A nanobody against UPF0235 protein DRQ04_00630

The nanobody covered a surface of UPF0235 protein DRQ04_00630 made up of a strand, the loop leading into it and parts of two helices. Arginines lay there beside hydrophobic side chains and accessible backbone. All structures and binding outcomes described here were computed, not measured.

Target sequence: MESVIRFRVKPGAGRNRVLGVDELGIVHVEIKEPPQKGKANRELIRFLARLTGIDREKIRIKSGLTSRDKRIAFEGADRETVLSRIIG

Starting nanobody: QVQLQESGGGLVQAGGSLRLSCAASGSTLRRLEEGWYRQAPGKEREFVAAIQGRNFTDYADSVKGRFTISRDNAKNTVYLQMNSLKPEDTAVYYCAVLLYSLGPYEYWGQGTQVTVSS

Folding the sequences together gives this model.
């Protein structure tokens, strides 16, 4: 099974942080790495893997590789489980 | 409302250790992030360590490998274990909490003094 969650990403921040989930179900995050050369995307996947406990290879950006608005797929967990791990 | 109370500060020799505690009371809302910041005289408050979600920890470069953040959810308490302390670690240490909400909220403790003598 696979769940897809929308993220709004602010790259080049002081550190990696989850800021919350808005009324549209979009998870807002800050990522310390800059957007250039895929650095923010790689760091985002690393951050989500550590936060959720889901292996990095099971987390993929489905859309928005060059956009702050991203759809990210998580293999092996439903949406509620992923969100509960992200927001605690 | 959340109230935060730091404890465990004090005077310690360089190379020594201290454990700071931050007890939270007044609210049981989910915590998005719990963390420690510090402020030395004449300097801006700076990030030290944070814990987010189930097990994500983050540290300032200056304390990596020496400090460890942890929490005990049953006691609503966050800890900062500080090892191999240096005079440069001298500061007032503040705990801070970001609660789950539609807008970001941060709550701060009153601070606890840590003084590291050479």
């Amino acid at each position: 099974m696979e769940s897809v969650i929308r993220f709004r990403v602010k790259p080049g921040a002081g550190r990696n942080r989850v800021l919350g989930v808005d009324e549209l179900g979009i998870v807002h995050v800050e990522i310390k790495e800059p957007p250039q050369k895929g650095k923010a995307n790689r760091e985002l996947i690393r951050f989500l893997a550590r936060l959720t406990g889901i292996d990095r290879e099971k987390i993929r950006i489905k859309s928005g590789l060059t956009s702050r608005d991203k759809r990210i797929a998580f293999e092996g967990a439903d949406r509620e489980t992923v969100l509960s791990r992200i927001i605690g | 409302q959340v109230q935060l109370q730091e404890s465990g500060g004090g005077l310690v020799q360089a190379g020594g250790s201290l454990r700071l505690s931050c007890a939270a009371s007044g609210s049981t809302l989910r915590r998005l992030e719990e963390g420690w910041y510090r402020q030395a005289p004449g300097k801006e408050r700076e990030f030290v360590a944070a814990i987010q979600g189930r097990n994500f920890t983050d540290y300032a470069d200056s304390v990596k490998g020496r400090f460890t953040i942890s929490r005990d959810n049953a006691k609503n308490t966050v800890y900062l274990q500080m090892n191999s302390l240096k005079p440069e670690d001298t500061a007032v240490y503040y705990c801070a909490v970001l609660l789950y909400s539609l807008g970001p909220y941060e709550y701060w403790g009153q601070g606890t003094q840590v003084t590291v003598s050479s």

In the starting model, the binder's Glu33 formed salt bridges with target Arg15 and Arg17, and its Glu106 also paired with Arg17. Framework residues Tyr37 and Phe47 of the binder met target Arg15. In CDR2, Gln52 hydrogen-bonded to the target backbone and Phe56 lay against a helix, while Leu32 of CDR1 and Tyr100 of CDR3 rested on target Ile87. Each mutant was made from the best design so far, called the template.

The first mutant changed leucine 32 to isoleucine and glutamine 52 to leucine, and was predicted to bind worse. Leu32 had touched target Ile87, and Gln52 had bonded to the backbone of target Asn16 and Val18. A leucine side chain cannot make those bonds, which may explain the loss, but the mutant had no reliable pose and neither mutation was isolated.

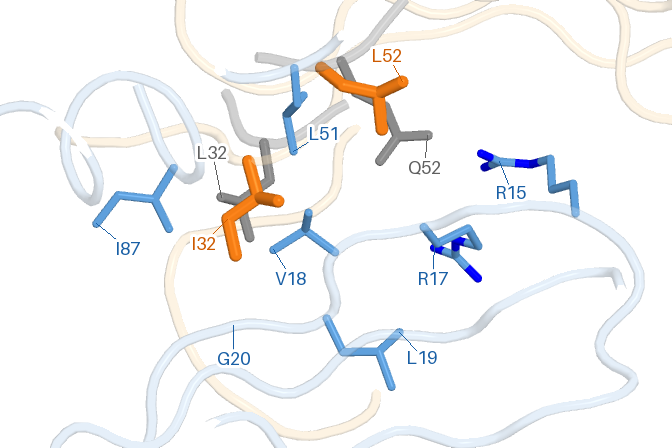
Glutamine 52 to leucine and leucine 32 to isoleucine near target Val18 and Ile87, with old side chains gray, new ones orange and target residues blue. These views use one predicted model apiece and draw its polar contacts as dashes; only those that persist from model to model count as bonds in the text.

Changing glycine 53 to alanine, threonine 57 to leucine and leucine 102 to asparagine left predicted affinity about the same. Asn102 reached target Glu23, where leucine had only grazed Val21, and positions 53 and 57 made marginal contact. New contacts with target Leu19 and Leu51 may have offset lost hydrogen bonds to Val18 and Arg50. The template was kept.

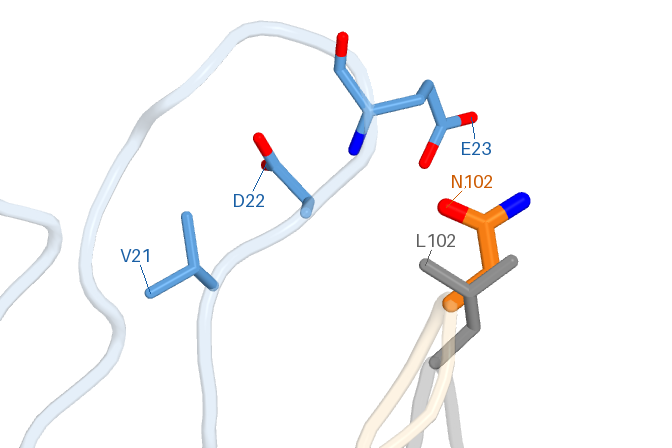
Leucine 102 to asparagine beside target Val21, Asp22 and Glu23.

Leucine 32 to phenylalanine, made alone, was disfavored by the calculation. Leucine had rested on target Ile87, whereas the mutant could not be placed with confidence. The larger ring was apparently not accommodated in this template.

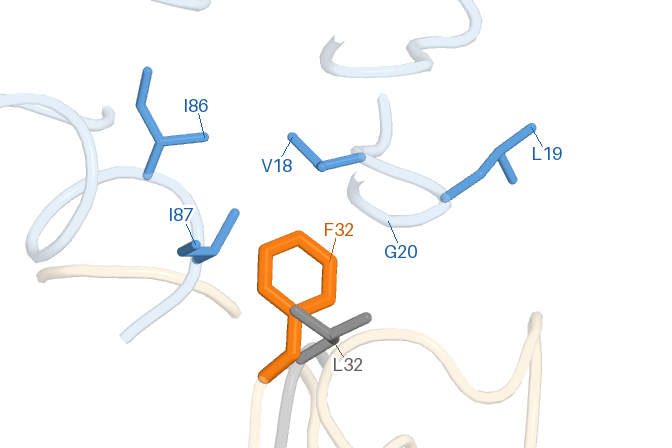
Leucine 32 to phenylalanine near target Leu19, Gly20 and Ile87.

With tyrosine 100 to tryptophan, predicted affinity was much higher. Tyrosine had leaned on target Ile87, but tryptophan lay across the strand residues Leu19, Gly20, Asp22 and His28. The binder's Leu32 also gained target Gly20, and its Leu98 and Pro104 gained Leu19. Glycine leaves the strand backbone open, which probably suited a broad, flat indole. This mutant became the template.

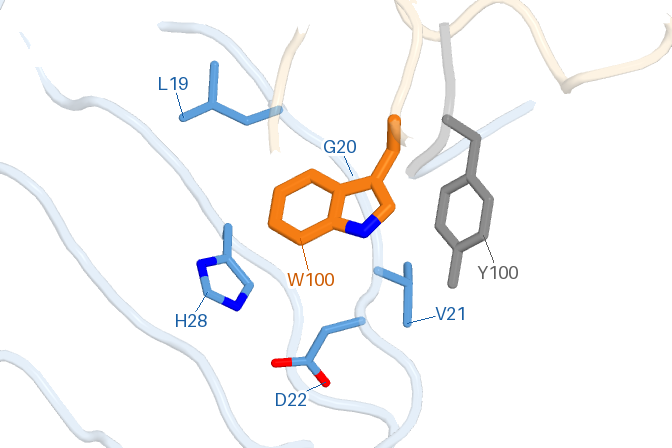
Tyrosine 100 to tryptophan by target Leu19, Gly20, Asp22 and His28, with the old binder laid onto the new pose.

Arginine 30 to leucine, glutamate 33 to aspartate and tryptophan 100 to phenylalanine came together, and the modelled interface deteriorated sharply. Arg30 had touched target Ile87 and bonded to the Gly88 backbone, Glu33 had paired with the target arginines, and Trp100 had covered the strand. No dependable pose remained, and any of these mutations could have been responsible.

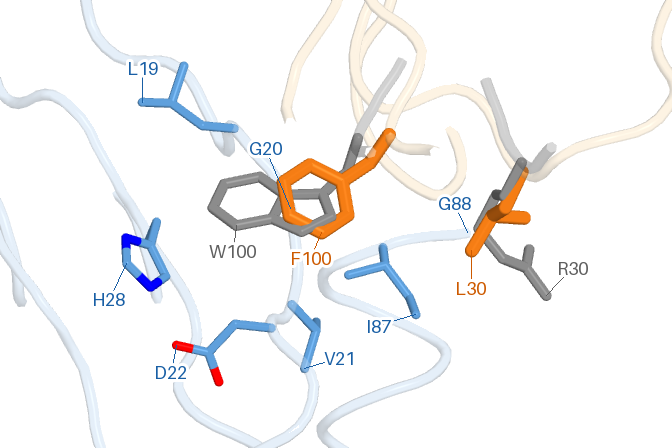
Tryptophan 100 to phenylalanine and arginine 30 to leucine, laid onto the template's pose near target Gly20, His28 and Ile87.

A mutant carrying glutamate 33 to aspartate and alanine 50 to arginine was predicted to bind far worse. Its placement was uncertain, but the template suggested two causes. Aspartate may have been too short to bridge target Arg15 and Arg17, and the new arginine put positive charge where alanine had just brushed Arg15.

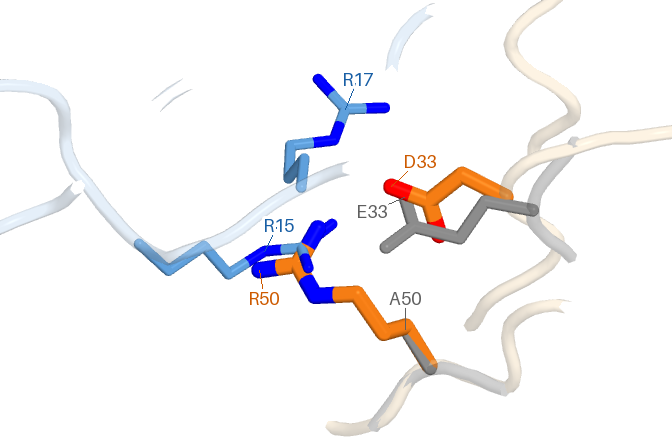
Glutamate 33 to aspartate and alanine 50 to arginine, laid onto the template's pose beside target Arg15 and Arg17.

Alanine 50 to valine, phenylalanine 56 to isoleucine and aspartate 58 to serine gave much lower predicted affinity. Val50 still only grazed target Arg15, and Ser58 gained a hydrogen bond to target Arg50. Ile56 kept target Arg50 and Leu51 but lost Phe47, and the binder's Gln52 lost its bond to target Val18. The missing aromatic contact and backbone bond plausibly outweighed the gains.

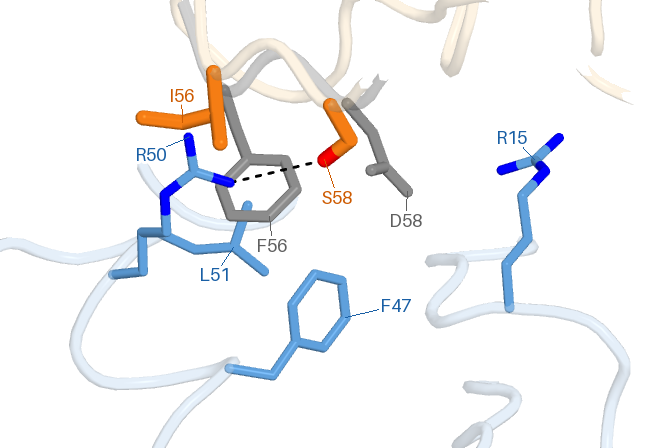
Phenylalanine 56 to isoleucine and aspartate 58 to serine near target Arg15, Phe47, Arg50 and Leu51.

The pairing of leucine 32 to tryptophan with phenylalanine 56 to leucine was strongly disfavored by the calculation. Trp32 added target Val18 and Leu19 to the existing Gly20 and Ile87 contacts, and Leu56 touched the same helix residues as phenylalanine had. The contacts did not explain the result.

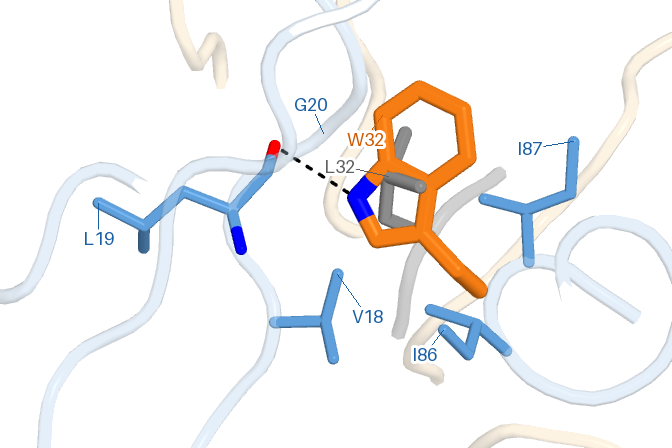
Leucine 32 to tryptophan among target Val18, Leu19, Gly20 and Ile87.

Arginine 54 to isoleucine made no clear difference to predicted binding. Isoleucine kept the contact with target Arg85 while removing a like charge next to it, so that repulsion had probably cost little. The template stayed as it was.

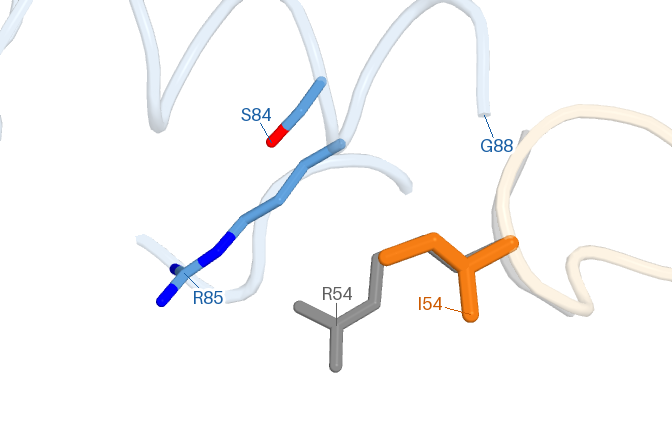
Arginine 54 to isoleucine beside target Ser84, Arg85 and Gly88.

After alanine 50 to valine and leucine 98 to isoleucine, the modelled interface deteriorated greatly. Ala50 had sat at the edge of target Arg15 and Leu98 against target Leu19, but the mutant found no convincing pose. Both new side chains branch close to the backbone and may have fitted poorly, although their effects could not be separated.

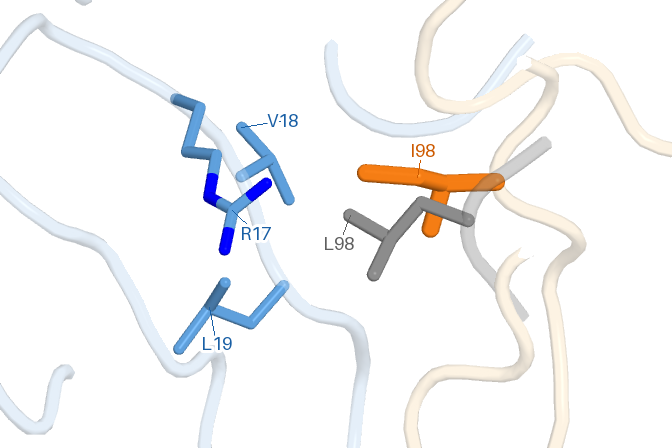
Leucine 98 to isoleucine near target Arg17, Val18 and Leu19.

The next mutant combined arginine 54 to isoleucine, phenylalanine 56 to tyrosine and glutamate 106 to tyrosine, and predicted affinity was essentially unchanged. Ile54 made a backbone hydrogen bond with target Leu51, and Tyr56 added a bond to target Asn16. Tyr106 bonded to target Arg15 and Arg17, but Arg17 lost its salt bridges to binder positions 33 and 106. Gains and losses may have cancelled, and the mutant was not adopted.

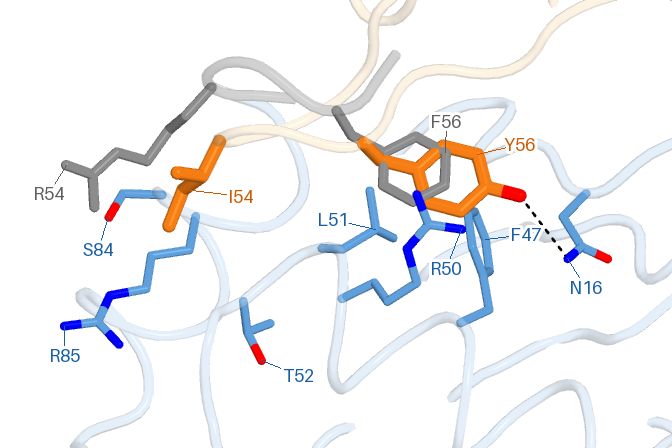
Phenylalanine 56 to tyrosine and arginine 54 to isoleucine near target Asn16, Phe47, Leu51 and Arg85.

Tryptophan 100 to histidine was predicted to bind much worse. No trustworthy pose emerged. The smaller, more polar ring probably could not replace the indole's spread over target Leu19, Gly20, Asp22 and His28.

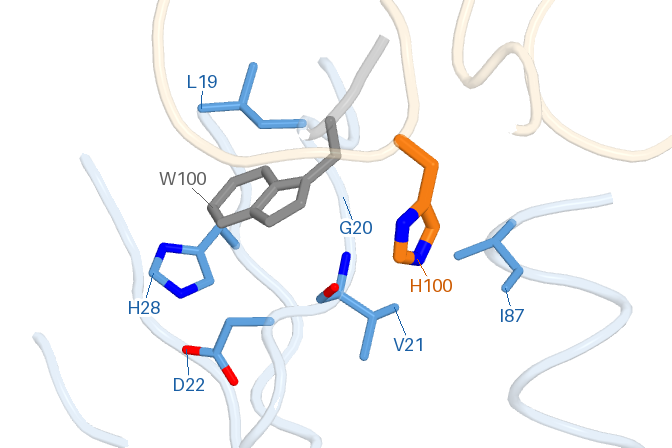
Tryptophan 100 to histidine, laid onto the template's pose by target Leu19, Gly20, Asp22 and His28.

For arginine 30 to leucine with proline 104 to phenylalanine, predicted affinity was far lower. The mutant could not be positioned reliably. Leucine may have forfeited the arginine's bond to the target Gly88 backbone, while replacing the proline that lay on target Leu19 could have altered the shape of CDR3.

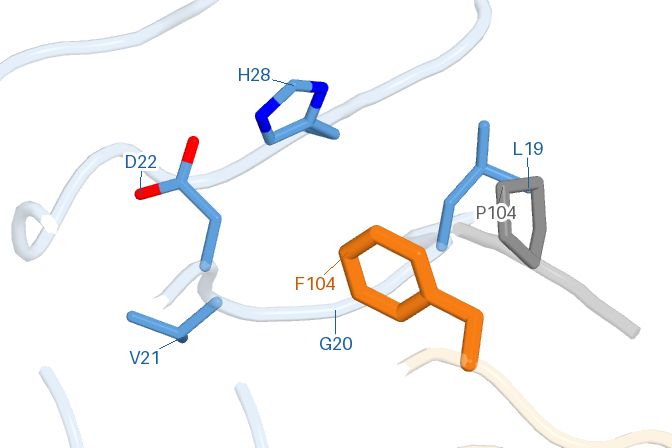
Proline 104 to phenylalanine near target Leu19, Gly20 and His28.

Arginine 54 to isoleucine, phenylalanine 56 to tyrosine and leucine 102 to glycine were made together, and the modelled interface improved. Positions 54 and 56 kept their packing partners, and position 102 had no steady contact before or after. Elsewhere, Trp100 gained packing and a backbone hydrogen bond at target Val21, and the Thr57 backbone bonded to target Arg50. Glycine may have let CDR3 settle, though it was never tested alone. All three mutations entered the template.

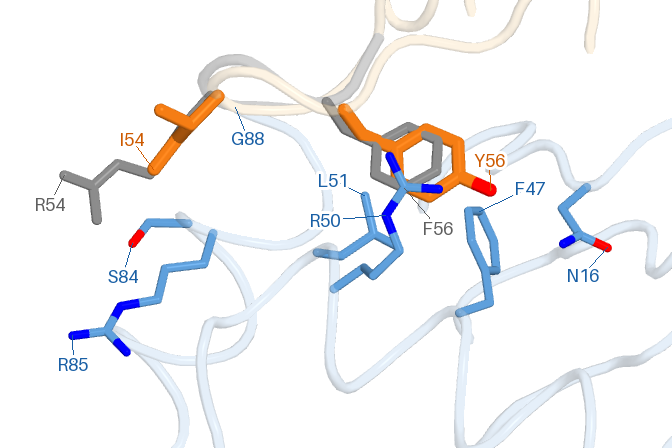
Phenylalanine 56 to tyrosine and arginine 54 to isoleucine beside target Phe47, Arg50, Leu51 and Arg85.

With arginine 31 to isoleucine, predicted binding stayed about level. Arginine had made no lasting contact, and isoleucine only skimmed target Ile87. Trp100 lost its contacts with target Val21, suggesting that these were not decisive. The mutation was not kept.

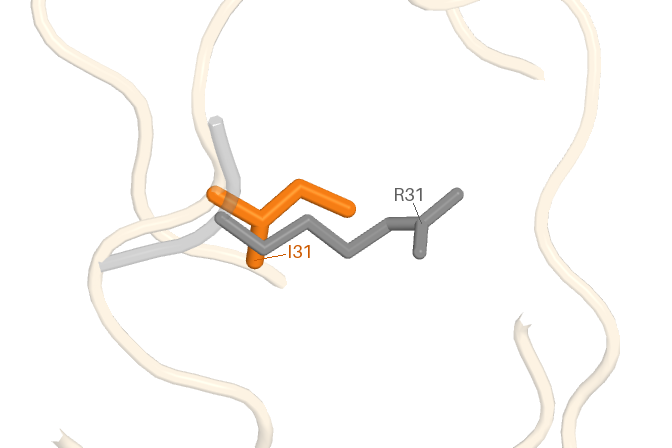
Arginine 31 to isoleucine, with no target residue close enough to be drawn.

Leucine 32 to isoleucine, tyrosine 56 to phenylalanine and glutamate 106 to asparagine were together neither favored nor disfavored by the calculation. Ile32 traded target Ile87 for Val18 and Leu19, Phe56 kept the helix contacts, and Asn106 replaced the salt bridge to target Arg17 with a hydrogen bond. Gln52 lost its bond to target Asn16 but gained packing on Val18. These exchanges seemed to balance, and the template was retained.

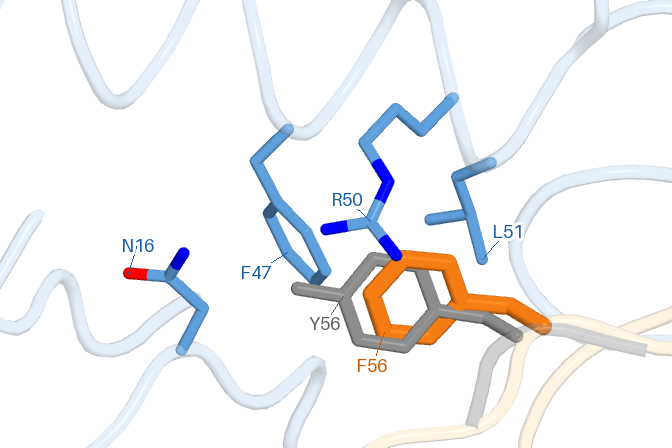
Tyrosine 56 to phenylalanine near target Asn16, Phe47, Arg50 and Leu51.

A mutant with leucine 32 to phenylalanine and leucine 99 to valine was predicted to bind better, and became the template. Phe32 kept target Gly20 and Ile87 and added Leu19 and Val21. Val99 lightly touched target Leu19, where leucine had made no stable contact. Since Phe32 had been disfavored in the starting design, its fit probably depended on Val99 or on earlier changes such as Trp100.

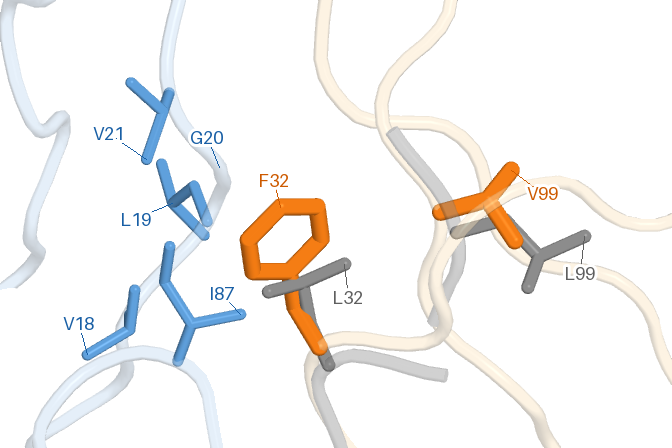
Leucine 32 to phenylalanine and leucine 99 to valine by target Leu19, Gly20, Val21 and Ile87.

Tyrosine 56 to phenylalanine, leucine 98 to arginine and tryptophan 100 to tyrosine lowered predicted affinity greatly. Phe56 stayed on the helix, but Arg98 left target Leu19 and, despite bonding to the Val18 backbone, brought its charge close to Arg17. Tyr100 bonded to the target Val21 backbone and touched Ile87 without the indole's strand packing, and Phe32 lost target Leu19 and Gly20. Repulsion and poorer strand coverage were both plausible causes.

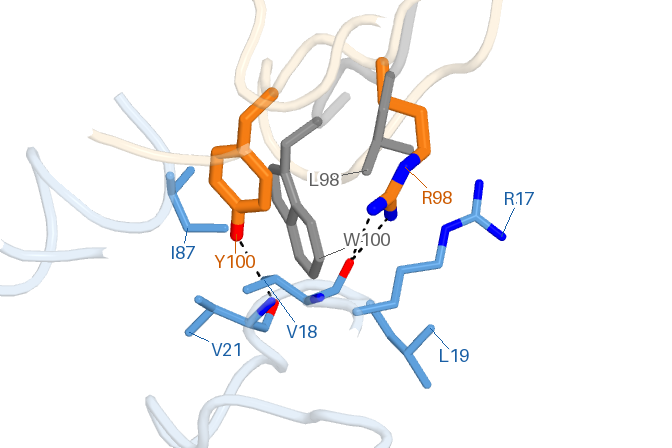
Tryptophan 100 to tyrosine and leucine 98 to arginine near target Arg17, Leu19, Val21 and Ile87, with the old binder laid onto the new pose.

The best design carried Phe32, Ile54, Tyr56, Val99, Trp100 and Gly102. It had a confidently modelled interface and was predicted to bind far better than the starting nanobody.

Final sequence: QVQLQESGGGLVQAGGSLRLSCAASGSTLRRFEEGWYRQAPGKEREFVAAIQGINYTDYADSVKGRFTISRDNAKNTVYLQMNSLKPEDTAVYYCAVLVWSGGPYEYWGQGTQVTVSS

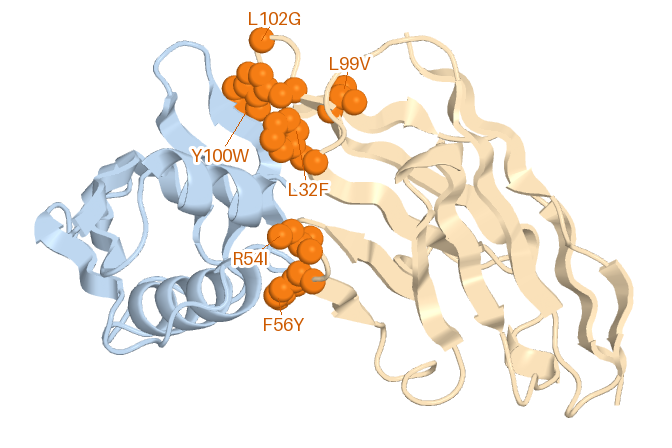
The whole final complex, with the target pale blue, the binder pale orange and side chains that differ from the start as orange spheres.

Above all, the predictions favored broad hydrophobic cover of the target strand around Leu19 and Gly20. Tryptophan at binder position 100 was the only mutation to raise predicted affinity alone, and every mutant that replaced it with a smaller ring was strongly disfavored. Leu98 and Pro104 shared that patch with a hydrophobic residue at 32, whose preferred size depended on the rest of the binder. Against target Phe47, Arg50 and Leu51, the predictions favored an aromatic ring at binder position 56, either phenylalanine or tyrosine.

The favored designs also kept Glu33 facing target Arg15 and Arg17, Gln52 bonding to the target backbone, Arg30 beside target Ile87, and a small alanine at 50. Binder positions 31, 54, 102 and 106 were more tolerant, although every residue tried at 106 kept a polar contact with target Arg17. The calculation argued against new positive charge near target Arg15 and Arg17, a shorter acid at binder position 33 and aliphatic residues at 52 or 56, with the caution that each of these was seen only alongside other mutations.